User: The target is a phospholipase D-like domain-containing protein from Acinetobacter johnsonii: MQISDLSLNELTTVILREFSSERRSGPDIVKLFNYLGFSDDYWELNKKGEFGSRRDFTNKKLAEINGTFKLISLIEILVDDRQTQNPDEIACELNKILKHDGLLLYKNENEIYKIGGKSIQEDLQLKPVFEKIEKEIIEHIKTSKYSVWVAVAWITSKPIAEALYRQHQKGGNIRIIVNDDSLTESKGIRFEKSEIEYYKVSPKNGNFNRVC
The starting design is a 93-residue minibinder: GSKKYRVIPAFIMISNDPSDKRIQKVMEKIFKILKENDLQVMDSDTIDELLKLAEEAKPLVEKDPSSSFVFIPNILDDDGRIIETYKIIVLNQ

Backbone model:
């Protein structure tokens, strides 16, 4: 997850809680980021003069995790009722920041805050782009001269499956990873004979024969 | 420990120059990660490595007019909502 520099600066202020009963100390900030898999020791950093200010440390860590899953985890920790007595207030503050990046925190059925929003709206807006991209992808597969490697949950496009098969018949280096259920829709073509690997993936907590 | 996420990958890589070892190396690493992991379930560290490799591939493919790269993974929460979509699309002519 990547957010703007302006949003990162505002997020730093929410983390510090400078003028709140829930102000985070230097050790608390280090501990917060260590939940994400960092292994810093506040007392060692402070002894060596390497911690800096609470703001400097937080800014540095946010810059390191921006564009990664650690930022999603951090935002969800900030609204965890084990981290704050006021999760609704923090979520409101965060949503004022996150709206500028098309994101929001919402409560699920269990009254737990989760990140959502932007991806669903973007997918709806991108539907015509997928159609244009699909036609161009098919043309690049048909004109390929060496290798085409594909990993998708399923192949729902018969023209894509046919293009891959035809390029393989011409001696192309074709590799495909798909879910089990997509193979029946691609005319039951098995690529195991061709050095193309088929890998079946089933939800461990559900039935086989997944549908999107 | 790293949190696990559901991933819907959309990955297509076309290389028309077998002599370009830099592109081939990145392709092999990405494909190995996708092949060795449950295609739909990865921890956050594995997803971050995959995204880093895709960002490394982008400039290499941009410089090679014979290659194409499409990388559009969707990352899902526990409720099956898309929380993140990455888009790297290089369709050279």
């Amino acid at each position: 997850m990547q957010i703007s520099d302006l949003s990162l600066n505002e997020l730093t202020t929410v983390i510090l809680r400078e003028f709140s009963s829930e102000r985070r100390s230097g050790p608390d900030i280090v501990k917060l980021f260590n939940y994400l898999g960092f292994s810093d020791d506040y007392w060692e950093l402070n002894k060596k003069g390497e911690f800096g200010s609470r703001r400097d440390f937080t800014n540095k860590k946010l810059a390191e995790i921006n564009g990664t899953f650690k930022l999603i985890s951090l935002i969800e920790i900030l609204v965890d009722d084990r981290q704050t007595q006021n999760p609704d207030e923090i979520a409101c503050e965060l949503n004022k920041i996150l709206k500028h990046d098309g994101l929001l925190l919402y409560k699920n059925e269990n009254e737990i805050y989760k990140i959502g929003g932007k991806s669903i709206q973007e997918d709806l807006q991108l539907k015509p782009v997928f159609e244009k991209i699909e036609k161009e992808i098919i043309e690049h597969i048909k004109t390929s001269k060496y290798s085409v490697w594909v990993a998708v949950a399923w192949i729902t496009s018969k023209p894509i499956a046919e293009a891959l098969y035809r390029q393989h018949q011409k001696g192309g280096n074709i590799r495909i990873i798909v879910n089990d259920d997509s193979l029946t829709e691609s005319k039951g073509i098995r690529f195991e004979k061709s050095e193309i690997e088929y890998y079946k993936v089933s939800p461990k907590n559900g039935n086989f024969n997944r549908v999107c | 420990g790293s949190k696990k996420y559901r991933v819907i990958p959309a990955f297509i890589m076309i290389s028309n120059d077998p002599s370009d070892k830099r592109i081939q190396k990145v392709m092999e690493k990405i494909f190995k990660i996708l092949k060795e992991n449950d295609l739909q379930v990865m921890d956050s560290d594995t997803i971050d490595e995959l995204l880093k490799l895709a960002e490394e591939a982008k400039p290499l493919v941009e410089k090679d007019p014979s290659s194409s790269f499409v990388f559009i993974p969707n990352i899902l929460d526990d409720d099956g909502r898309i929380i993140e979509t990455y888009k790297i699309i290089v369709l050279n002519q």
Where do they meet?

Model: The binder's second strand, F11 to S15, pairs with the target strand running from S147 to A151. Binder I12 and I14 rest against the target helix carrying I137, H140 and I141, while the binder's first helix covers target W149. All structures and effects here are computed predictions, with no experimental confirmation.

User: Evaluate the effect of S15P on affinity for the target.

Model: No discernible effect is predicted. Binder S15, at the end of the paired strand, forms backbone hydrogen bonds with target S147. Proline has no amide hydrogen to donate and simply rests against S147. This end of the pairing seems to tolerate loosening. The starting design stays.

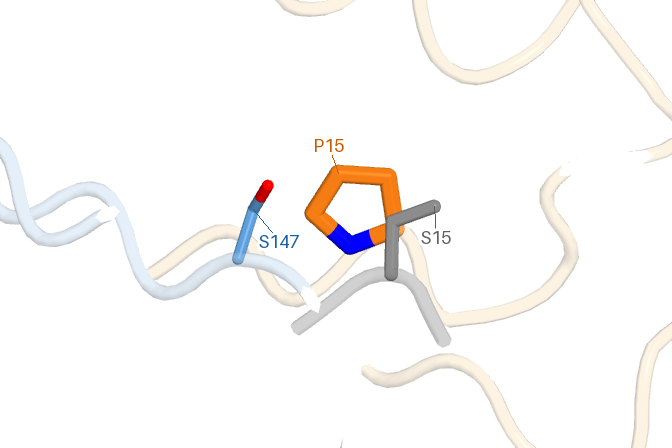
S15P near target S147, with the old binder laid onto the new pose; in close-ups the old side chain is gray, the new one orange and target residues blue. The close-ups each come from a single predicted structure, whose polar contacts are dashed; the discussion ignores those that don't recur across predictions.

User: Is D38A with I89P likely to strengthen binding?

Model: No, the pair is predicted to be neutral. Binder loop residue D38 only grazes target S202 and K204, whereas alanine packs against P203. In the binder's fifth strand, proline gives up the contact I89 has with target I133, and the pose shifts. A gain may offset a loss, or neither may matter much.

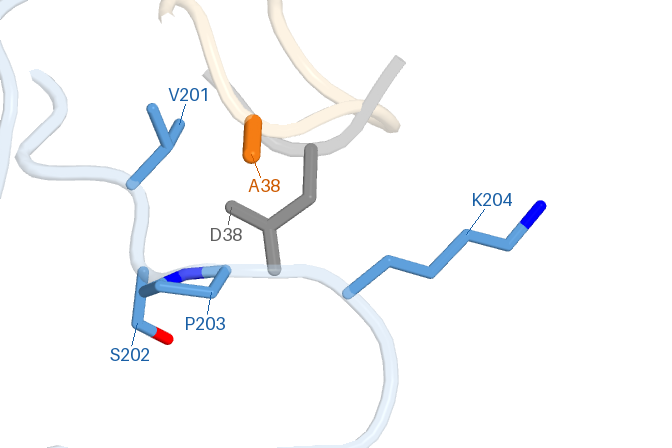
D38A beside target S202, P203 and K204.

User: So if I introduce P18D, does binding go down?

Model: Yes, predicted binding drops. Binder P18 lies in a loop, against target Y146. Aspartate still touches that residue, but binder N16 loses its hydrogen bond to the Y146 backbone. A rigid, nonpolar proline plausibly suits the aromatic neighbor better than a charged group does.

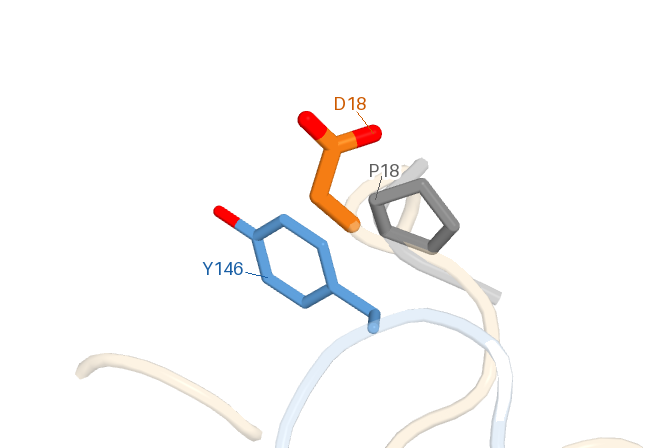
P18D beside target Y146.

User: Claim: the F11I variant binds better than the best design so far. Agree or disagree?

Model: Agree, it is predicted to bind better. In the paired strand, binder F11 touches target W149 and A151. Isoleucine leaves W149 but keeps both packing and backbone pairing with A151. Binder P9 now pairs with target A153, and binder F31 reaches V150 and A151. A smaller, beta-branched side chain may favor the strand shape and make room for the helix. F11I is carried forward.

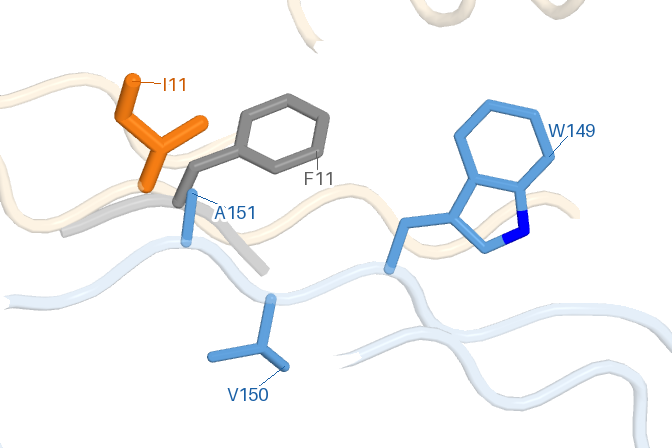
F11I beside target W149, V150 and A151.

User: What is your verdict on D79A: a help, a hindrance, or neither?

Model: Neither, by the prediction. Binder D79 sits in a loop and hydrogen-bonds to target Y106, while alanine has no lasting contact. That bond, away from the paired strand, appears dispensable.

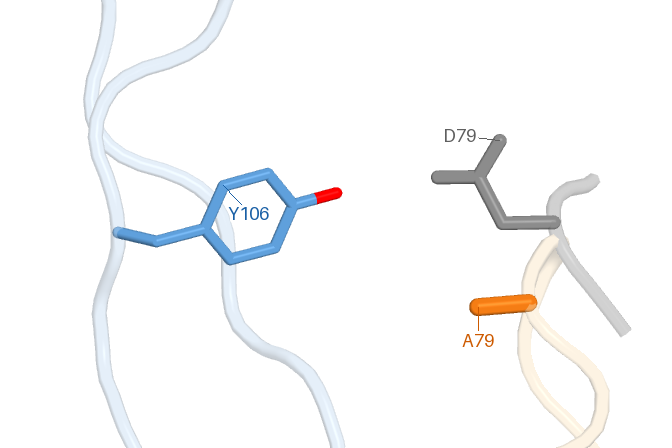
D79A near target Y106.

User: Evaluate the effect of E84F together with T85Y.

Model: Predicted affinity is about unchanged. Binder loop residue E84 hydrogen-bonds to the backbone of target M1 and Q2; phenylalanine instead packs on M1, F69 and I72. Next door, tyrosine keeps T85's contact with target L103, adds G102, and trades a hydrogen bond to the D101 backbone for one to the K118 backbone. The extra aromatic surface brings no evident gain.

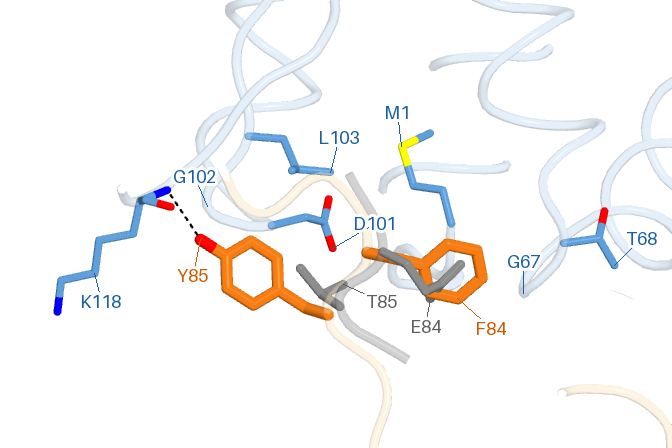
E84F and T85Y with target M1, D101, G102, L103 and K118.

User: Is E84N likely to strengthen binding?

Model: No, it is probably neutral in the model. Asparagine still touches target M1 but loses the glutamate's hydrogen bonds to M1 and Q2. With acidic, aromatic and amide side chains all faring alike, this position seems to matter little.

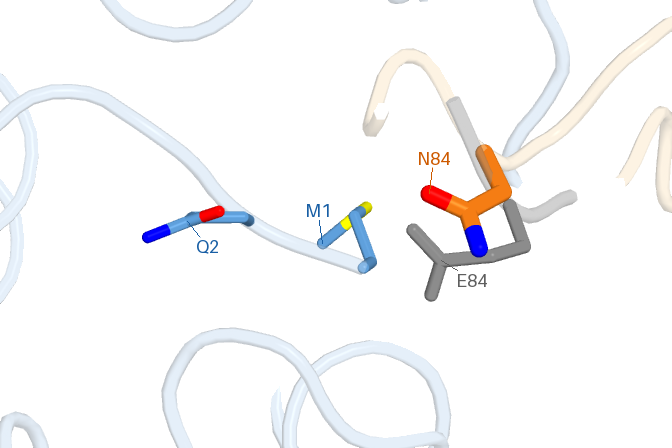
E84N near target M1 and Q2.

User: So if I introduce I11L and S15A, does binding go down?

Model: Yes, it is expected to drop. Leucine keeps the packing and backbone pairing with target A151. Alanine still pairs with target S147, though it loses a further hydrogen bond there. The pose shifts, and binder P9 no longer pairs with target A153. Since S15P is tolerated, I suspect the loss of beta-branching at position 11, but this trial cannot separate the substitutions.

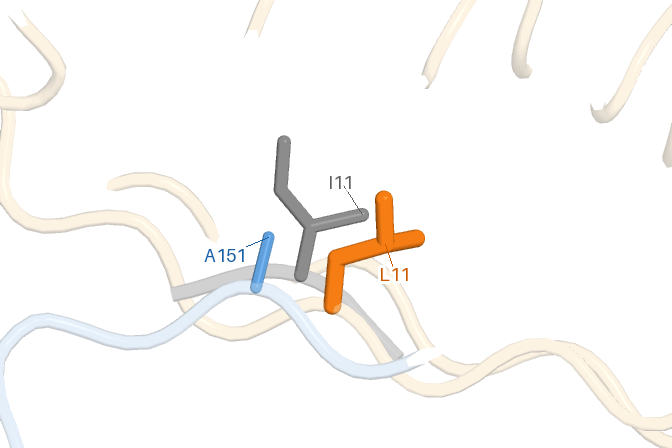
I11L beside target A151.

User: Claim: the K4L plus M13Y variant beats the best design so far. Agree or disagree?

Model: Agree, its predicted binding is stronger. In the binder's first strand, K4 barely reaches target R210, whereas leucine packs against F208. In the paired strand, tyrosine keeps M13's backbone pairing with target W149 and also packs against it. Binder S15 gains pairing with target Y146, though P9 loses it with A153. Both new side chains offer nonpolar surface to aromatic residues, and either could be responsible. Both are carried forward with F11I.

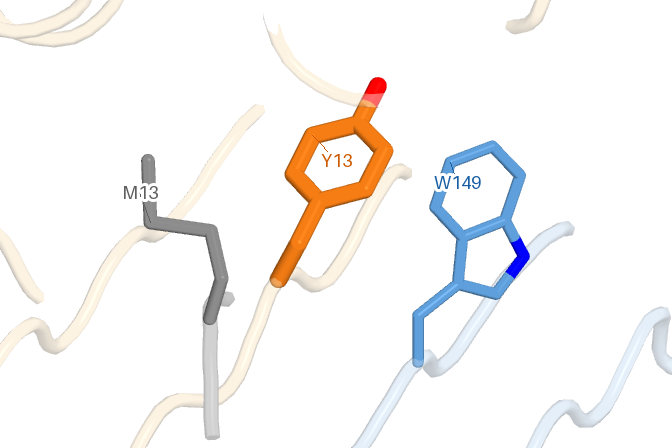
M13Y beside target W149.

User: And E28D with Q93N: a help, a hindrance, or neither?

Model: Neither, really, as modelled. Binder E28, in the first helix, packs on target W149 and forms a salt bridge with R175, and the shorter aspartate does both too. At the binder's C-terminus, glutamine and asparagine alike only brush target H140. Both substitutions preserve the chemistry.

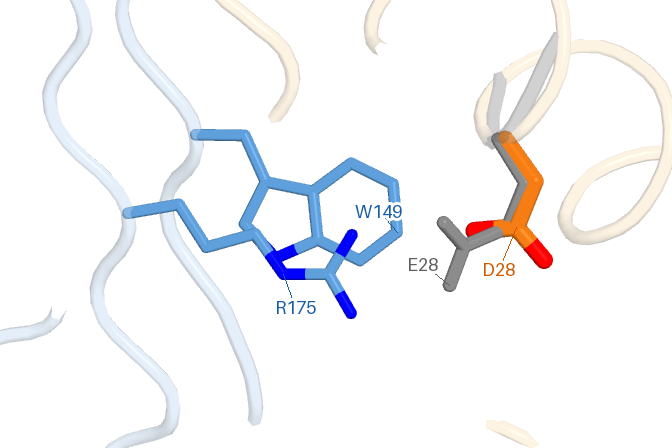
E28D with target W149 and R175, the old binder laid onto the new pose.

User: Evaluate the effect of I11F combined with Y13R.

Model: Predicted affinity decreases. Phenylalanine again packs on target W149 and A151. Arginine keeps the tyrosine's contacts with W149 and adds a hydrogen bond to S147. However, the pose shifts and binder F31 loses target V150 and A151, reversing a gain seen with F11I. That fits crowding by phenylalanine, although the new charge beside W149 may also contribute.

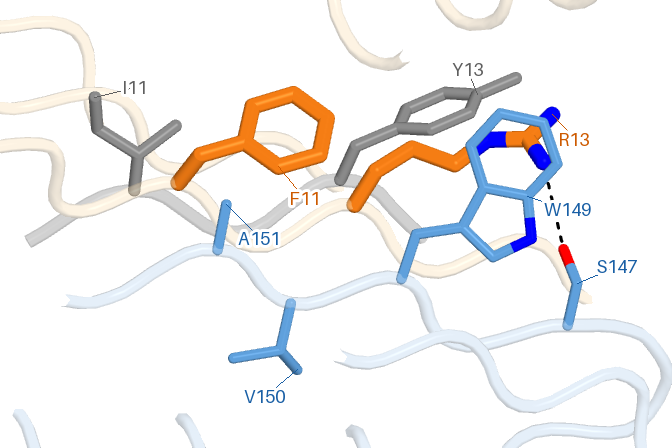
I11F and Y13R along target S147, W149, V150 and A151.

User: Is E36D likely to strengthen binding?

Model: No, the prediction is neutral. Binder E36, in the first helix, hydrogen-bonds through its backbone to target K204, which aspartate hardly contacts. Binder L4 also loses target F208, so neither contact looks essential.

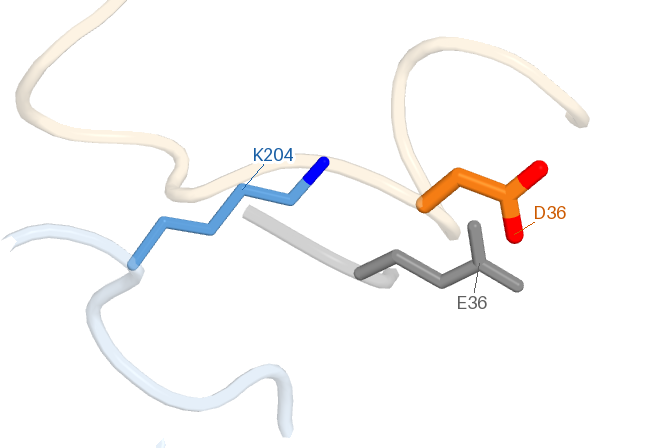
E36D near target K204.

User: So if I introduce Q40L, does binding go down?

Model: No, it holds steady in the prediction. Binder loop residue Q40 packs on target W154 and N179 and hydrogen-bonds to D181. Leucine keeps the packing but cannot make that bond, which suggests that filling the space is enough.

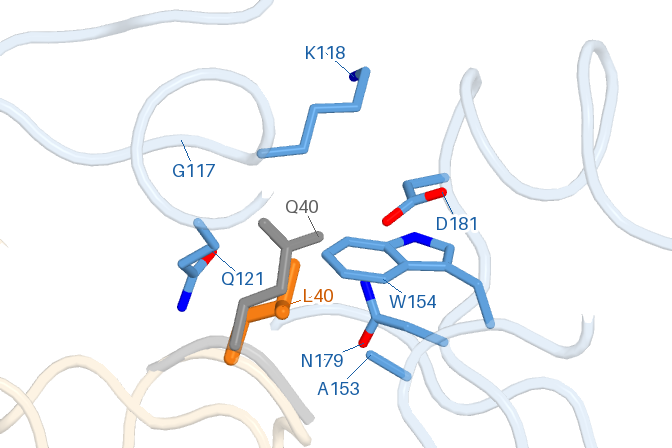
Q40L with target W154, N179 and D181.

User: Claim: the V41D plus L91F variant is better than the best design so far. Agree or disagree?

Model: Disagree; predicted binding is about equal. Position 41, in the binder's third strand, has no stable target contact with either side chain. Binder loop residue L91 lies on target E136 and H140, and the larger phenylalanine also reaches I133 and I137. Meanwhile binder L39 loses target I177 and V178, so gains and losses may cancel.

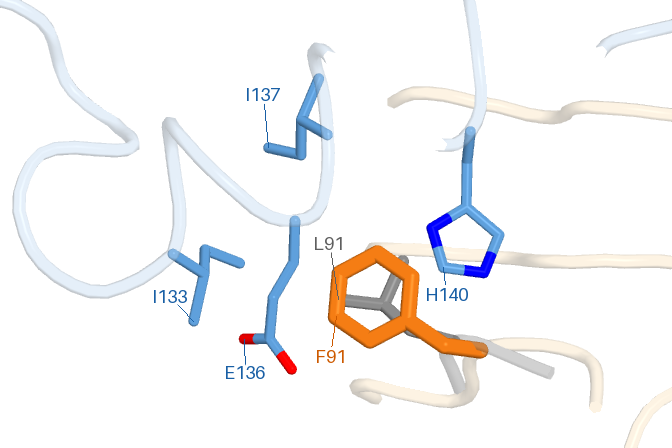
L91F with target I133, E136, I137 and H140, the old binder laid onto the new pose.

User: Could you give me your verdict on E28L?

Model: It is predicted to neither help nor hinder. Leucine keeps the packing on target W149 but gives up the salt bridge to R175. Glutamate, aspartate and leucine all touch W149 and fare alike, so the charge seems optional.

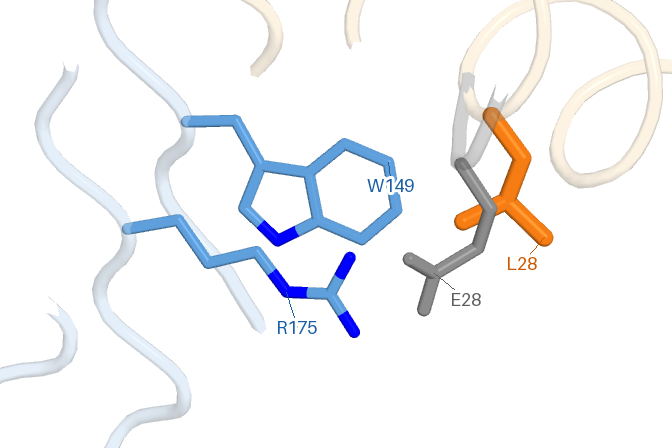
E28L with target W149 and R175.

User: Which design is best overall?

Model: The one carrying K4L, F11I and M13Y, which has a confidently modelled interface and is predicted to bind better than the start: GSKLYRVIPAIIYISNDPSDKRIQKVMEKIFKILKENDLQVMDSDTIDELLKLAEEAKPLVEKDPSSSFVFIPNILDDDGRIIETYKIIVLNQ

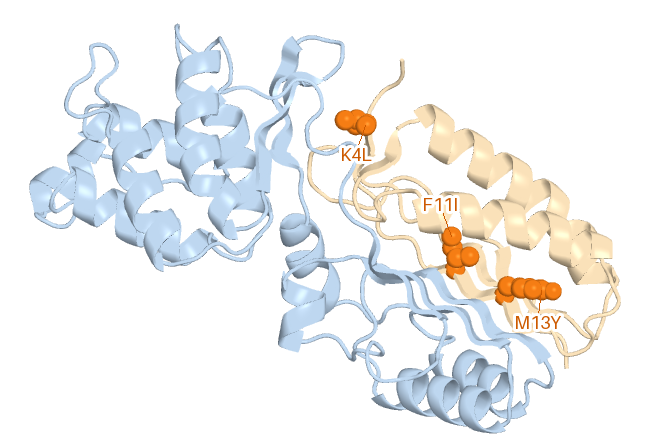
The final complex, target pale blue and binder pale orange, with side chains that differ from the start as orange spheres.

User: What does this target want from a binder?

Model: The predictions favor a strand that pairs with target Y146 to A151, flanked by nonpolar packing. Isoleucine is the preferred residue tried at binder position 11, opposite A151. Tyrosine at 13, against target W149, is favored together with leucine at 4, near F208. Proline at 18 suits target Y146.

Binder I12 and I14 cover the hydrophobic patch around target I141 and V148, F31 covers W149 to A151, and L39 sits among V152, I177 and V201. These look central, though no trial varies them.

The predictions disfavor aspartate at binder position 18, phenylalanine at 11, and the combinations I11L with S15A and I11F with Y13R. Polar side-chain contacts at binder positions 28, 40, 79 and 84 appear optional, and extra aromatic bulk at 84, 85 and 91 shows no predicted benefit in the combinations tried.